Client: The target is a DUF177 domain-containing protein from Balneolales, and the stretch I have may be only one domain of it. Target sequence: MVSFRFNEIPKGVSNDQLMLEAEDLDIEDSAISRIRLSMRFNKQDDNLRIECHVVTEAAFTCDRSLEVFQTELEGTYEVVFQVNVEDEKEELSGTLRRLDPAQNQIDISREIRDTVLLSIPIKKLHPRYIKKGEITGFEASYGSDPDSEDHDPRWDALAKLKQQIQKN
The binder is an 84-residue minibinder. Starting sequence: QSFNFDFSKYERIFIFRISGYRRLLLITKDNEVYQALVDENGNITGARRQKYKDEGYSYEDIEEYGEELSDDEINRLKEIFKKR

The predicted pose of the binder on its target:
Amino acid sequence: MVSFRFNEIPKGVSNDQLMLEAEDLDIEDSAISRIRLSMRFNKQDDNLRIECHVVTEAAFTCDRSLEVFQTELEGTYEVVFQVNVEDEKEELSGTLRRLDPAQNQIDISREIRDTVLLSIPIKKLHPRYIKKGEITGFEASYGSDPDSEDHDPRWDALAKLKQQIQKN
Amino acid sequence: QSFNFDFSKYERIFIFRISGYRRLLLITKDNEVYQALVDENGNITGARRQKYKDEGYSYEDIEEYGEELSDDEINRLKEIFKKR
């Protein structure tokens, strides 16, 4: 859980850091270990801007050599809390959320969780296989696909999306 | 919370699993790449522009690791989200 008391955040610009585990963000992935959250706050009377930088330590199995290797993942995100927000927004670079005057609690756990998860690479390569300036040839010889089972995961996700939208 | 997701600007969409979590990877006509989280219920819960670097993914990598949605499947998604 990543949560703050609004009244305890200094007015103006300030910084804070938290060390998190995957469990603190409801992340069920044994590859993820330490999550360093760095935050830059800019607080005024009726709004709070939080610039987040997330560095995650991970251990992956290399897709080419099958070795386990350690790496760091990096992500950034911004959350803005304001009084008098009619519609909360979630966009590609940040979130606008309502600041409830009656509630002193600021919770950004979901935004940080999403930032960690979206920083996990599609292709997991040991650094020795990454050429400076280019990733080539390697893709043409891929023999493994973790989704090569008999079911079609595209169908499952599409069907669920259709049902969720139609319920509205 | 789900957020509104506009599929109209994406020309190609891939679905795949990353570390046990399902993802969409979405490509615009200008070859900008985005990645979105899909929960167990098929809701889109977050999206970010995919950082595309010299050390990152090629277009061939995206095709290797993902399963591309057909034009019919993409059009169905566009219609579903358009009716909201």
What does the site look like?

Consultant: It mixes grease and charge. On the target, L117, L118, I120 and I122 offer nonpolar surface, with L158, L161 and I165 on a later helix. Around them sit acids (D29, D63, E90, D114) and bases (R110, R113, K123, R154). The starting binder lays F16, I18 and L25 near the target's I122, while its Y21, R23, Q35 and Y57 hydrogen-bond to target backbone. Everything I describe, structures and outcomes alike, is a model's computed prediction: plausible, but not confirmed by measurement. Each round is compared with the baseline, and its changes carry forward only if the variant ranks higher.

Client: Round one makes T45→I and F81→Y. What were those residues doing?

Consultant: On the binder's fourth strand, T45 lightly meets the target's E90, R110 and D114. F81, on the second helix, has no lasting target contact. The variant ranks lower, so the baseline stays. I45 keeps the same light contacts and Y81 reaches the target's L161, but the pose shifts. Isoleucine's nonpolar side chain may suit those charged neighbours poorly, though F81→Y could also be responsible.

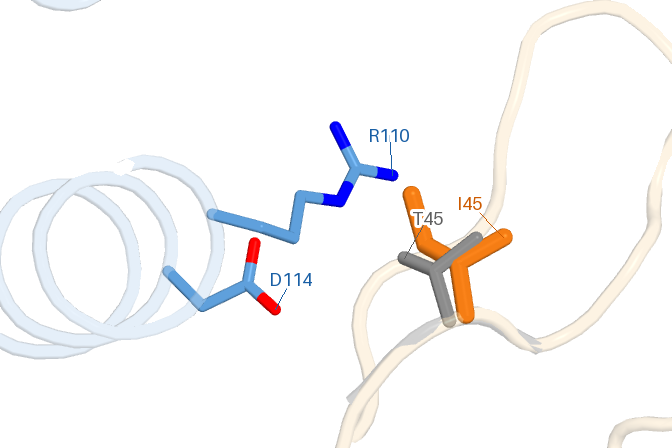
Close-up of T45→I, with the old side chain in gray, the new one in orange and the target's R110 and D114 in blue. Each close-up shows one of several predicted models, with close polar atoms joined by dashes; only those that persist from model to model count as bonds in the text.

Client: Next, D54→E and E55→P, side by side in a loop.

Consultant: Neither binder residue holds on to the target beforehand. Predicted binding is essentially unchanged, and the baseline stays. P55 now rests against the target's I130, and E54 grazes T136. Proline is less polar than glutamate, which plausibly suits an isoleucine, but the contact brings no visible gain here.

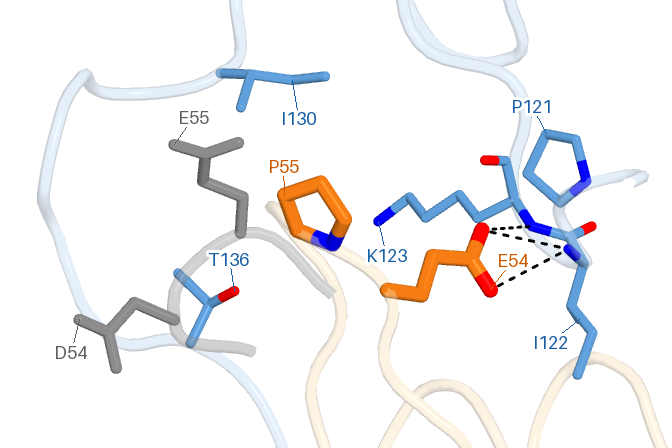
Close-up of E55→P and D54→E, the old binder laid onto the new pose, with the target's P121, I122, K123, I130 and T136.

Client: Then I15→L, R23→M and L69→A.

Consultant: Only R23, on the second strand, touches the target: it lies against L118 and hydrogen-bonds to the backbone of L117. The variant ranks level with the baseline, which stays. M23 sits on the target's L117 without the hydrogen bond, while the binder's Q50 gains one to the backbone of L118. Methionine's nonpolar chain probably offsets some of what the arginine gave up.

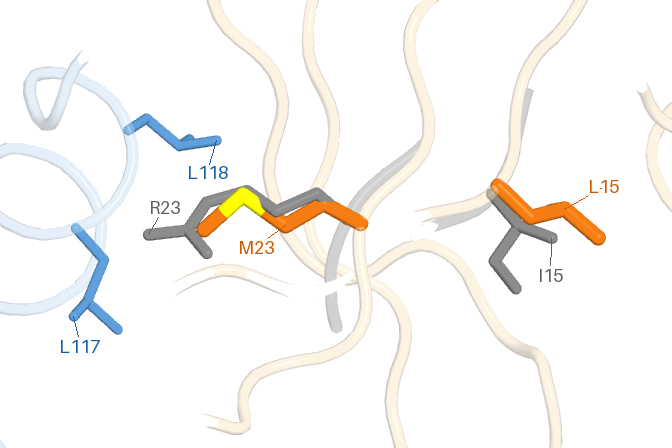
Close-up of R23→M and I15→L, the old binder laid onto the new pose, with the target's L117 and L118.

Client: What about R17→I, E60→A and E68→Y?

Consultant: None of the three original residues has a steady contact with the target. Even so, the variant scores below the baseline and is dropped. The replacements make no contact either, and the pose shifts. The contacts don't explain this result.

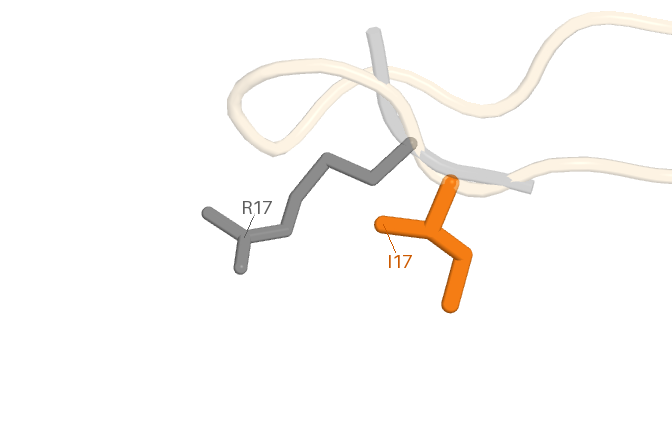
Close-up of R17→I, the old binder laid onto the new pose, with no target residue close enough to be drawn.

Client: Now Q1→E, L25→I and I44→V.

Consultant: Q1 brushes the target's E88 and E90, L25 lies on I122, and I44 faces no target residue. Predicted binding is about the same, so nothing carries forward. I25 keeps the contact with I122, as expected when one nonpolar side chain replaces another of equal size. E1 still grazes E88, an acid beside an acid.

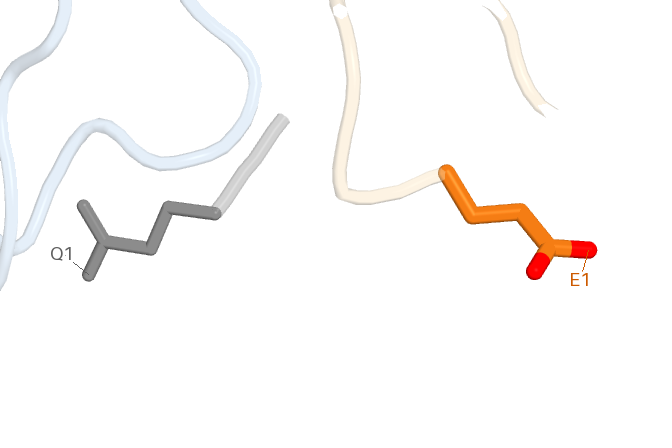
Close-up of Q1→E, the old binder laid onto the new pose, with no target residue close enough to be drawn.

Client: Round six combines F16→Q, R22→T and E55→P.

Consultant: F16, on the first strand, lies on the target's I122; R22 and E55 have no steady partner. This variant ranks far higher, and all three changes enter the baseline. Q16 keeps touching I122 and adds a hydrogen bond to its backbone, something phenylalanine's side chain cannot do. P55 meets the target's I130, T22 grazes A157, and the binder's G56 now pairs backbone to backbone with I122 and K123. The gain belongs to the set, since no single change is isolated.

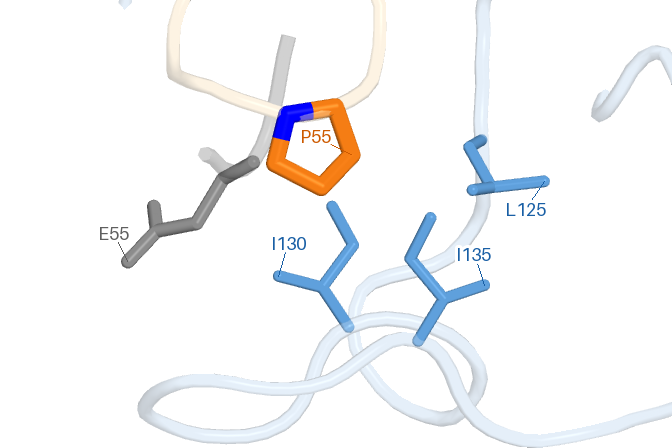
Close-up of E55→P, with the target's L125, I130 and I135.

Client: On that new baseline, I15→N, P55→N and Y65→F.

Consultant: I15 touches the target's R154, P55 touches I130, and Y65, on the first helix, touches D63 and K123. The variant ranks far lower and the baseline holds. The model finds no placement it trusts, so there are no new contacts to read. Two of the changes put polar asparagine where a nonpolar side chain had been, which may contribute, but the three can't be separated.

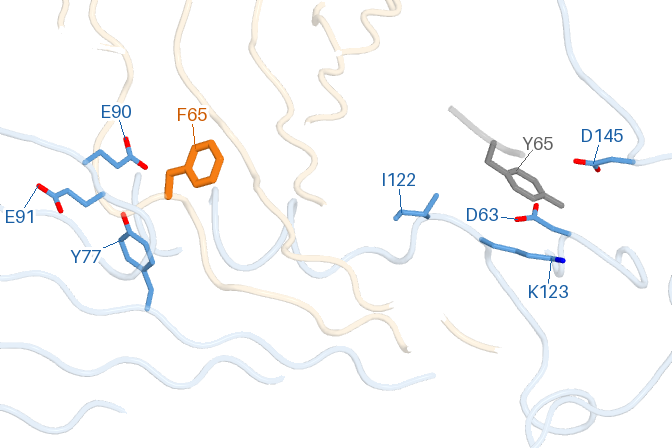
Close-up of Y65→F, the variant laid onto the earlier design's pose, with the target's D63, Y77, E90, E91, I122, K123 and D145.

Client: And Y21→H with Y57→L?

Consultant: Y21 hydrogen-bonds to the target's R113 and lies on R113 and L117. Y57 hydrogen-bonds to the backbone of S119 and rests on P121. Together the changes rank lower, and the baseline stays. H21 keeps its bond to R113 and its contact with L117. L57 moves to I122, and G56 loses its backbone pairing. Leucine has no polar group to replace tyrosine's hydrogen bond, a likely part of the cost.

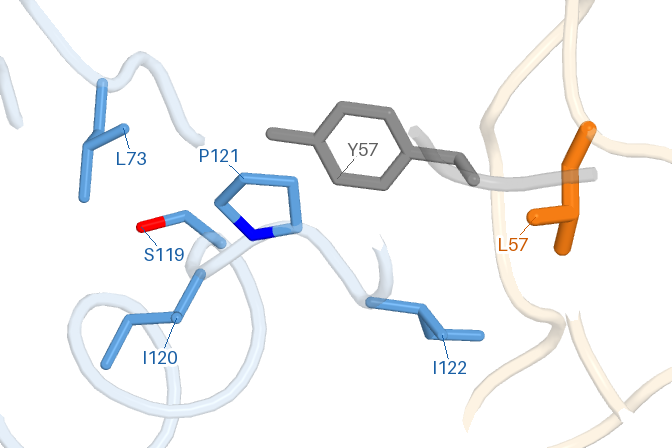
Close-up of Y57→L, with the target's L73, S119, I120, P121 and I122.

Client: Suppose position 16 goes back, Q16→F, alongside Y65→F.

Consultant: Q16 touches the target's I122 and hydrogen-bonds to its backbone; Y65 touches D63 and K123. The pair scores below the baseline, which is kept. F16 still covers I122 but loses the hydrogen bond, and that is a reasonable suspect. F65 stays on K123 and turns from D63 to F138, so it may matter too.

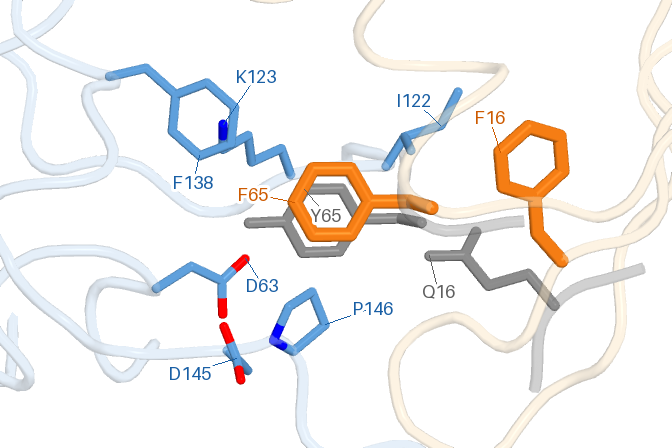
Close-up of Y65→F and Q16→F, with the target's D63, I122, K123, F138, D145 and P146.

Client: R23→N and G56→K come next.

Consultant: In this baseline R23 hydrogen-bonds to the backbone of the target's I120 and P121, and G56 pairs backbone to backbone with I122 and K123. Predicted binding is greatly reduced, so neither change is kept. N23 only grazes L118, and K56 has loose contacts with E74, S119, P121 and I122 in place of the pairing. Lysine's long side chain may not fit where glycine has none, though R23→N is an equal suspect.

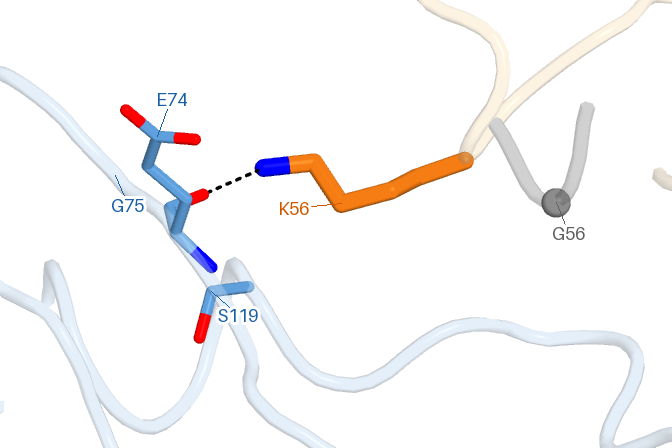
Close-up of G56→K, the old binder laid onto the new pose, with the target's E74, G75 and S119.

Client: Three at once: F3→Y, E67→A and I80→T.

Consultant: F3 has no steady target contact here. E67 forms a salt bridge with the target's R154, and I80, on the second helix, lies on K162 and I165. The variant ranks level, and the baseline remains. A67 and T80 merely graze their old partners, while the binder's E73 gains a salt bridge with K162. That new charge pairing may make up for the lost one.

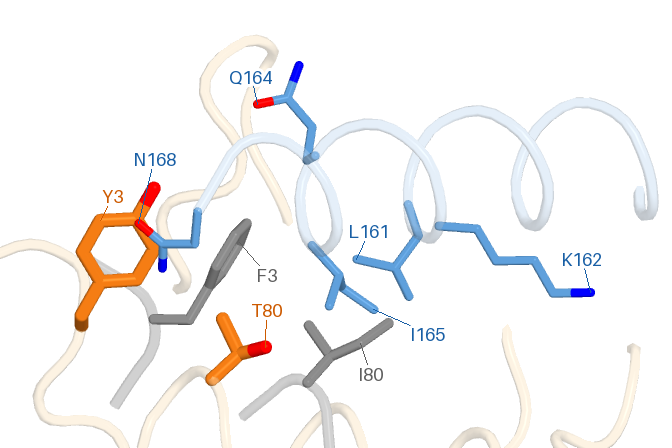
Close-up of F3→Y and I80→T, with the target's L161, K162, Q164, I165 and N168.

Client: The same two later positions again, now E67→V and I80→Y.

Consultant: They start from the same contacts: E67 with R154, I80 with K162 and I165. This version ranks higher, and both changes join the baseline. V67 has only light contact with the target's R154 and W155, and Y80 lies on Q164. Elsewhere, F3 now reaches E88 and K89, and Q1's backbone hydrogen-bonds to R110. The gain comes despite losing a salt bridge, and the contacts don't show which change earns it.

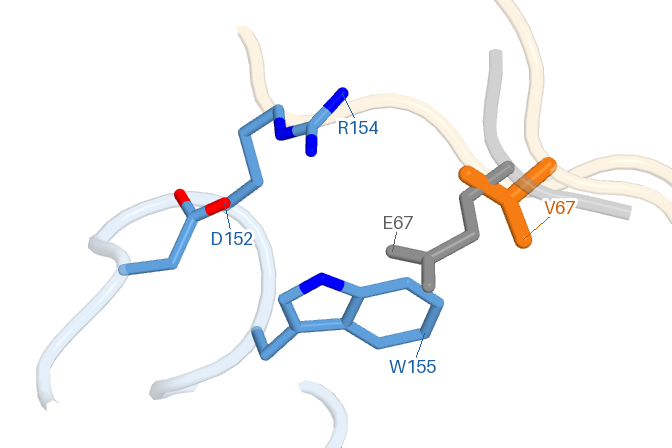
Close-up of E67→V, with the target's D152, R154 and W155.

Client: From there, Q16→F, Y21→V and R48→Q.

Consultant: Q16 holds I122 as before. Y21 hydrogen-bonds to the backbone of the target's D26 and E28 and lies on L117. R48, in a loop, hydrogen-bonds to T115 and touches Y77, D114 and L118. The variant ranks far lower and is set aside. F16 and V21 keep only their nonpolar contacts, and Q48 keeps only L118. Losing polar partners at all three positions is a likely reason, with no way to apportion it.

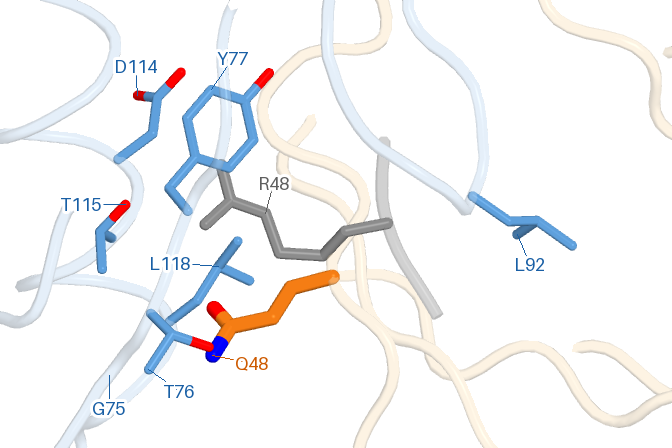
Close-up of R48→Q, with the target's G75, T76, Y77, L92, D114, T115 and L118.

Client: How about E40→D and E64→I?

Consultant: Both are light touches: E40 near the target's K160, E64 near K123 and S141. The pair ranks lower, leaving the baseline as it was. D40 loses its contact, and I64 settles on Y142, its backbone hydrogen-bonding to R154. F3 also lets go of E88 and K89. Removing a negative charge near K123 may hurt, but the evidence is thin.

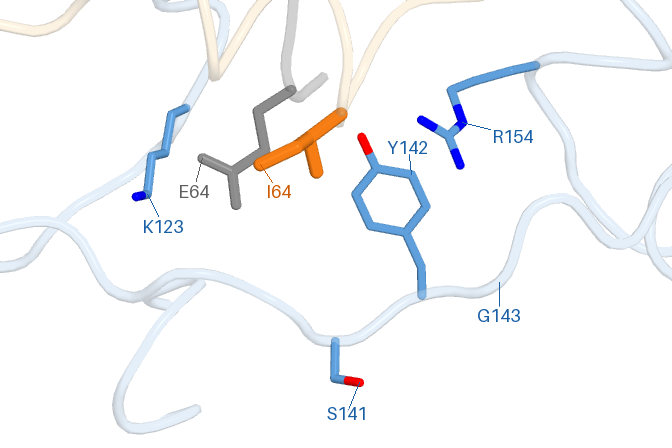
Close-up of E64→I, with the target's K123, S141, Y142, G143 and R154.

Client: Then Q16→F, Y34→W and A36→K.

Consultant: Q16 has its contact and hydrogen bond at I122, Y34 lies on the target's L92, and A36 grazes L118. Predicted binding drops sharply, and the baseline stands. F16 again keeps I122 without the hydrogen bond. W34 holds L92 and adds S93, while K36 comes near the acids E90 and E91. Those last two look favourable on paper, so the contacts don't account for the size of the fall.

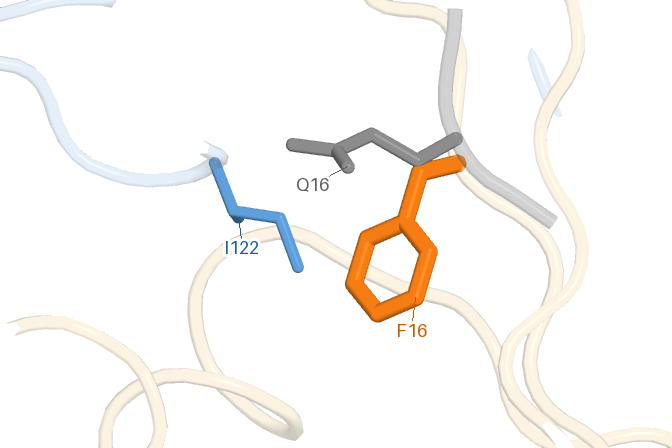
Close-up of Q16→F, with the target's I122.

Client: R23→E, Y34→F and L69→M?

Consultant: R23 lies on the target's L118 and hydrogen-bonds to the backbone of I120 and P121; Y34 lies on L92; L69 touches nothing. The variant scores far below the baseline, which is retained. E23 stays on L118 without those hydrogen bonds, F34 keeps L92, and M69 remains free of the target. Reversing the charge at position 23 is the clearest disturbance, though it isn't tested alone.

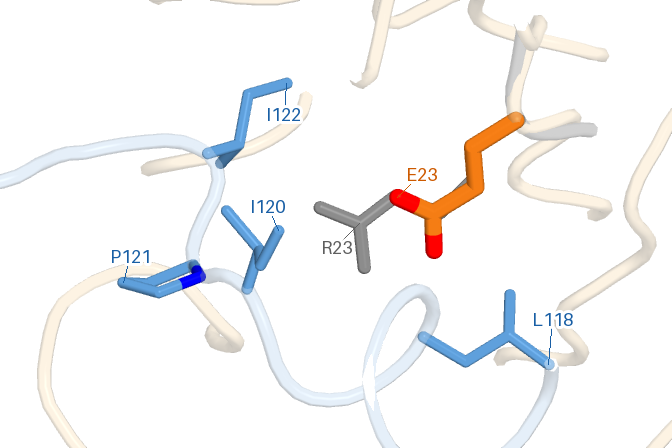
Close-up of R23→E, with the target's L118, I120, P121 and I122.

Client: Now F3→Y, R17→P and Y65→M.

Consultant: F3 spans the target's E88, K89, E90 and R110; R17 touches P153; Y65 touches D63 and K123. Predicted binding is about unchanged, and the baseline stays. Y3 keeps only E90, but P17 adds R154 and A157 to P153, and M65 adds I122 to its old partners. Losses and gains may roughly cancel.

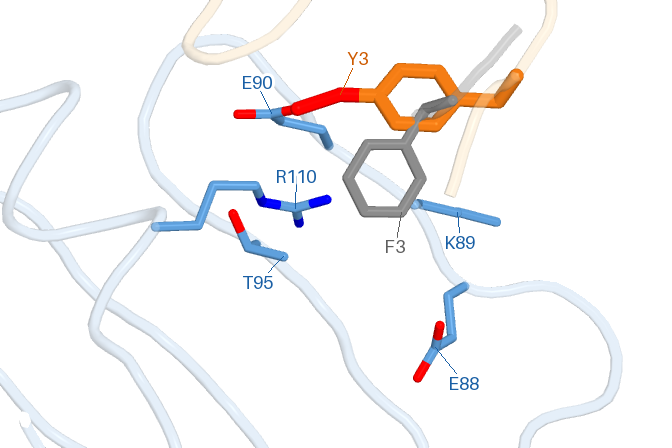
Close-up of F3→Y, with the target's E88, K89, E90, T95 and R110.

Client: And F3→H with E60→R?

Consultant: F3 has that same span of four target residues, while E60 has no steady contact. The variant ranks lower, so neither change is adopted. H3 comes away from the target altogether, and R60 meets E139. Histidine is smaller and more polar than phenylalanine, which may explain the lost contact; the new pairing of opposite charges doesn't rescue the ranking.

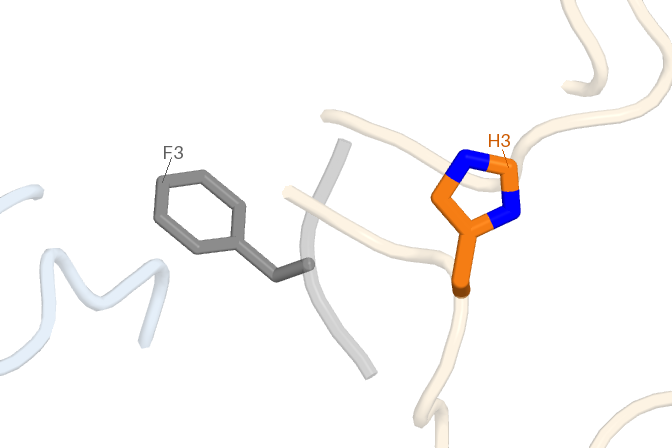
Close-up of F3→H, the old binder laid onto the new pose, with no target residue close enough to be drawn.

Client: So which design comes out on top?

Consultant: The baseline from the E67→V and I80→Y round, which also carries F16→Q, R22→T and E55→P. It ranks far above the starting design, and its predicted interface is confident. Final sequence: QSFNFDFSKYERIFIQRISGYTRLLLITKDNEVYQALVDENGNITGARRQKYKDPGYSYEDIEEYGVELSDDEINRLKEYFKKR

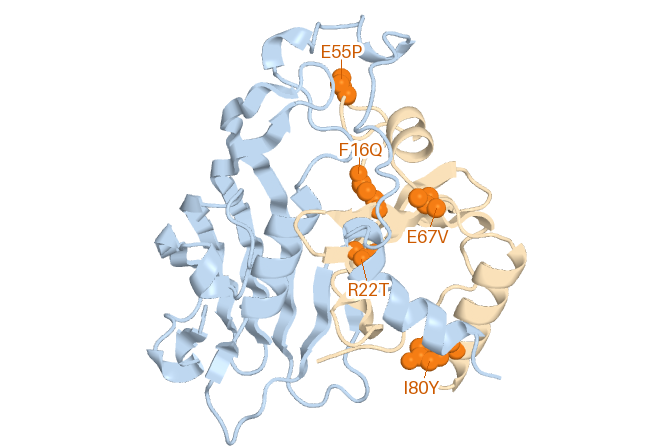
The whole final complex, target in pale blue and binder in pale orange, with side chains that differ from the start shown as orange spheres.

Client: What does this target want from a binder?

Consultant: The predictions favor a nonpolar core edged with precise polar contacts. Opposite the target's I122, position 16 does best with a side chain that both touches and hydrogen-bonds: glutamine beats phenylalanine in every comparison, though always with other changes alongside. L25, L37 and L77 supply grease against I122, L117, L118, L161 and I165.

Keep Y21, Y57 and R48, whose polar groups reach the target; every replacement tried there ranks lower, again in combinations. R23 is subtler: methionine is tolerated in the starting design, while asparagine and glutamate accompany large drops later. Keep G56 small, since its backbone pairs with I122 and K123.

At position 3, a large aromatic seems to suit the E88–E90 edge: tyrosine holds level, histidine doesn't. Proline at 55 fits near I130 and I135, and tyrosine at 80 fits beside Q164, but neither is proven alone. The salt bridge from E67 to R154 looks expendable.

Avoid trading a hydrogen-bonding side chain for a purely greasy one at the I122 and S119 backbone, and don't count on an added charge to help just because an opposite charge is near.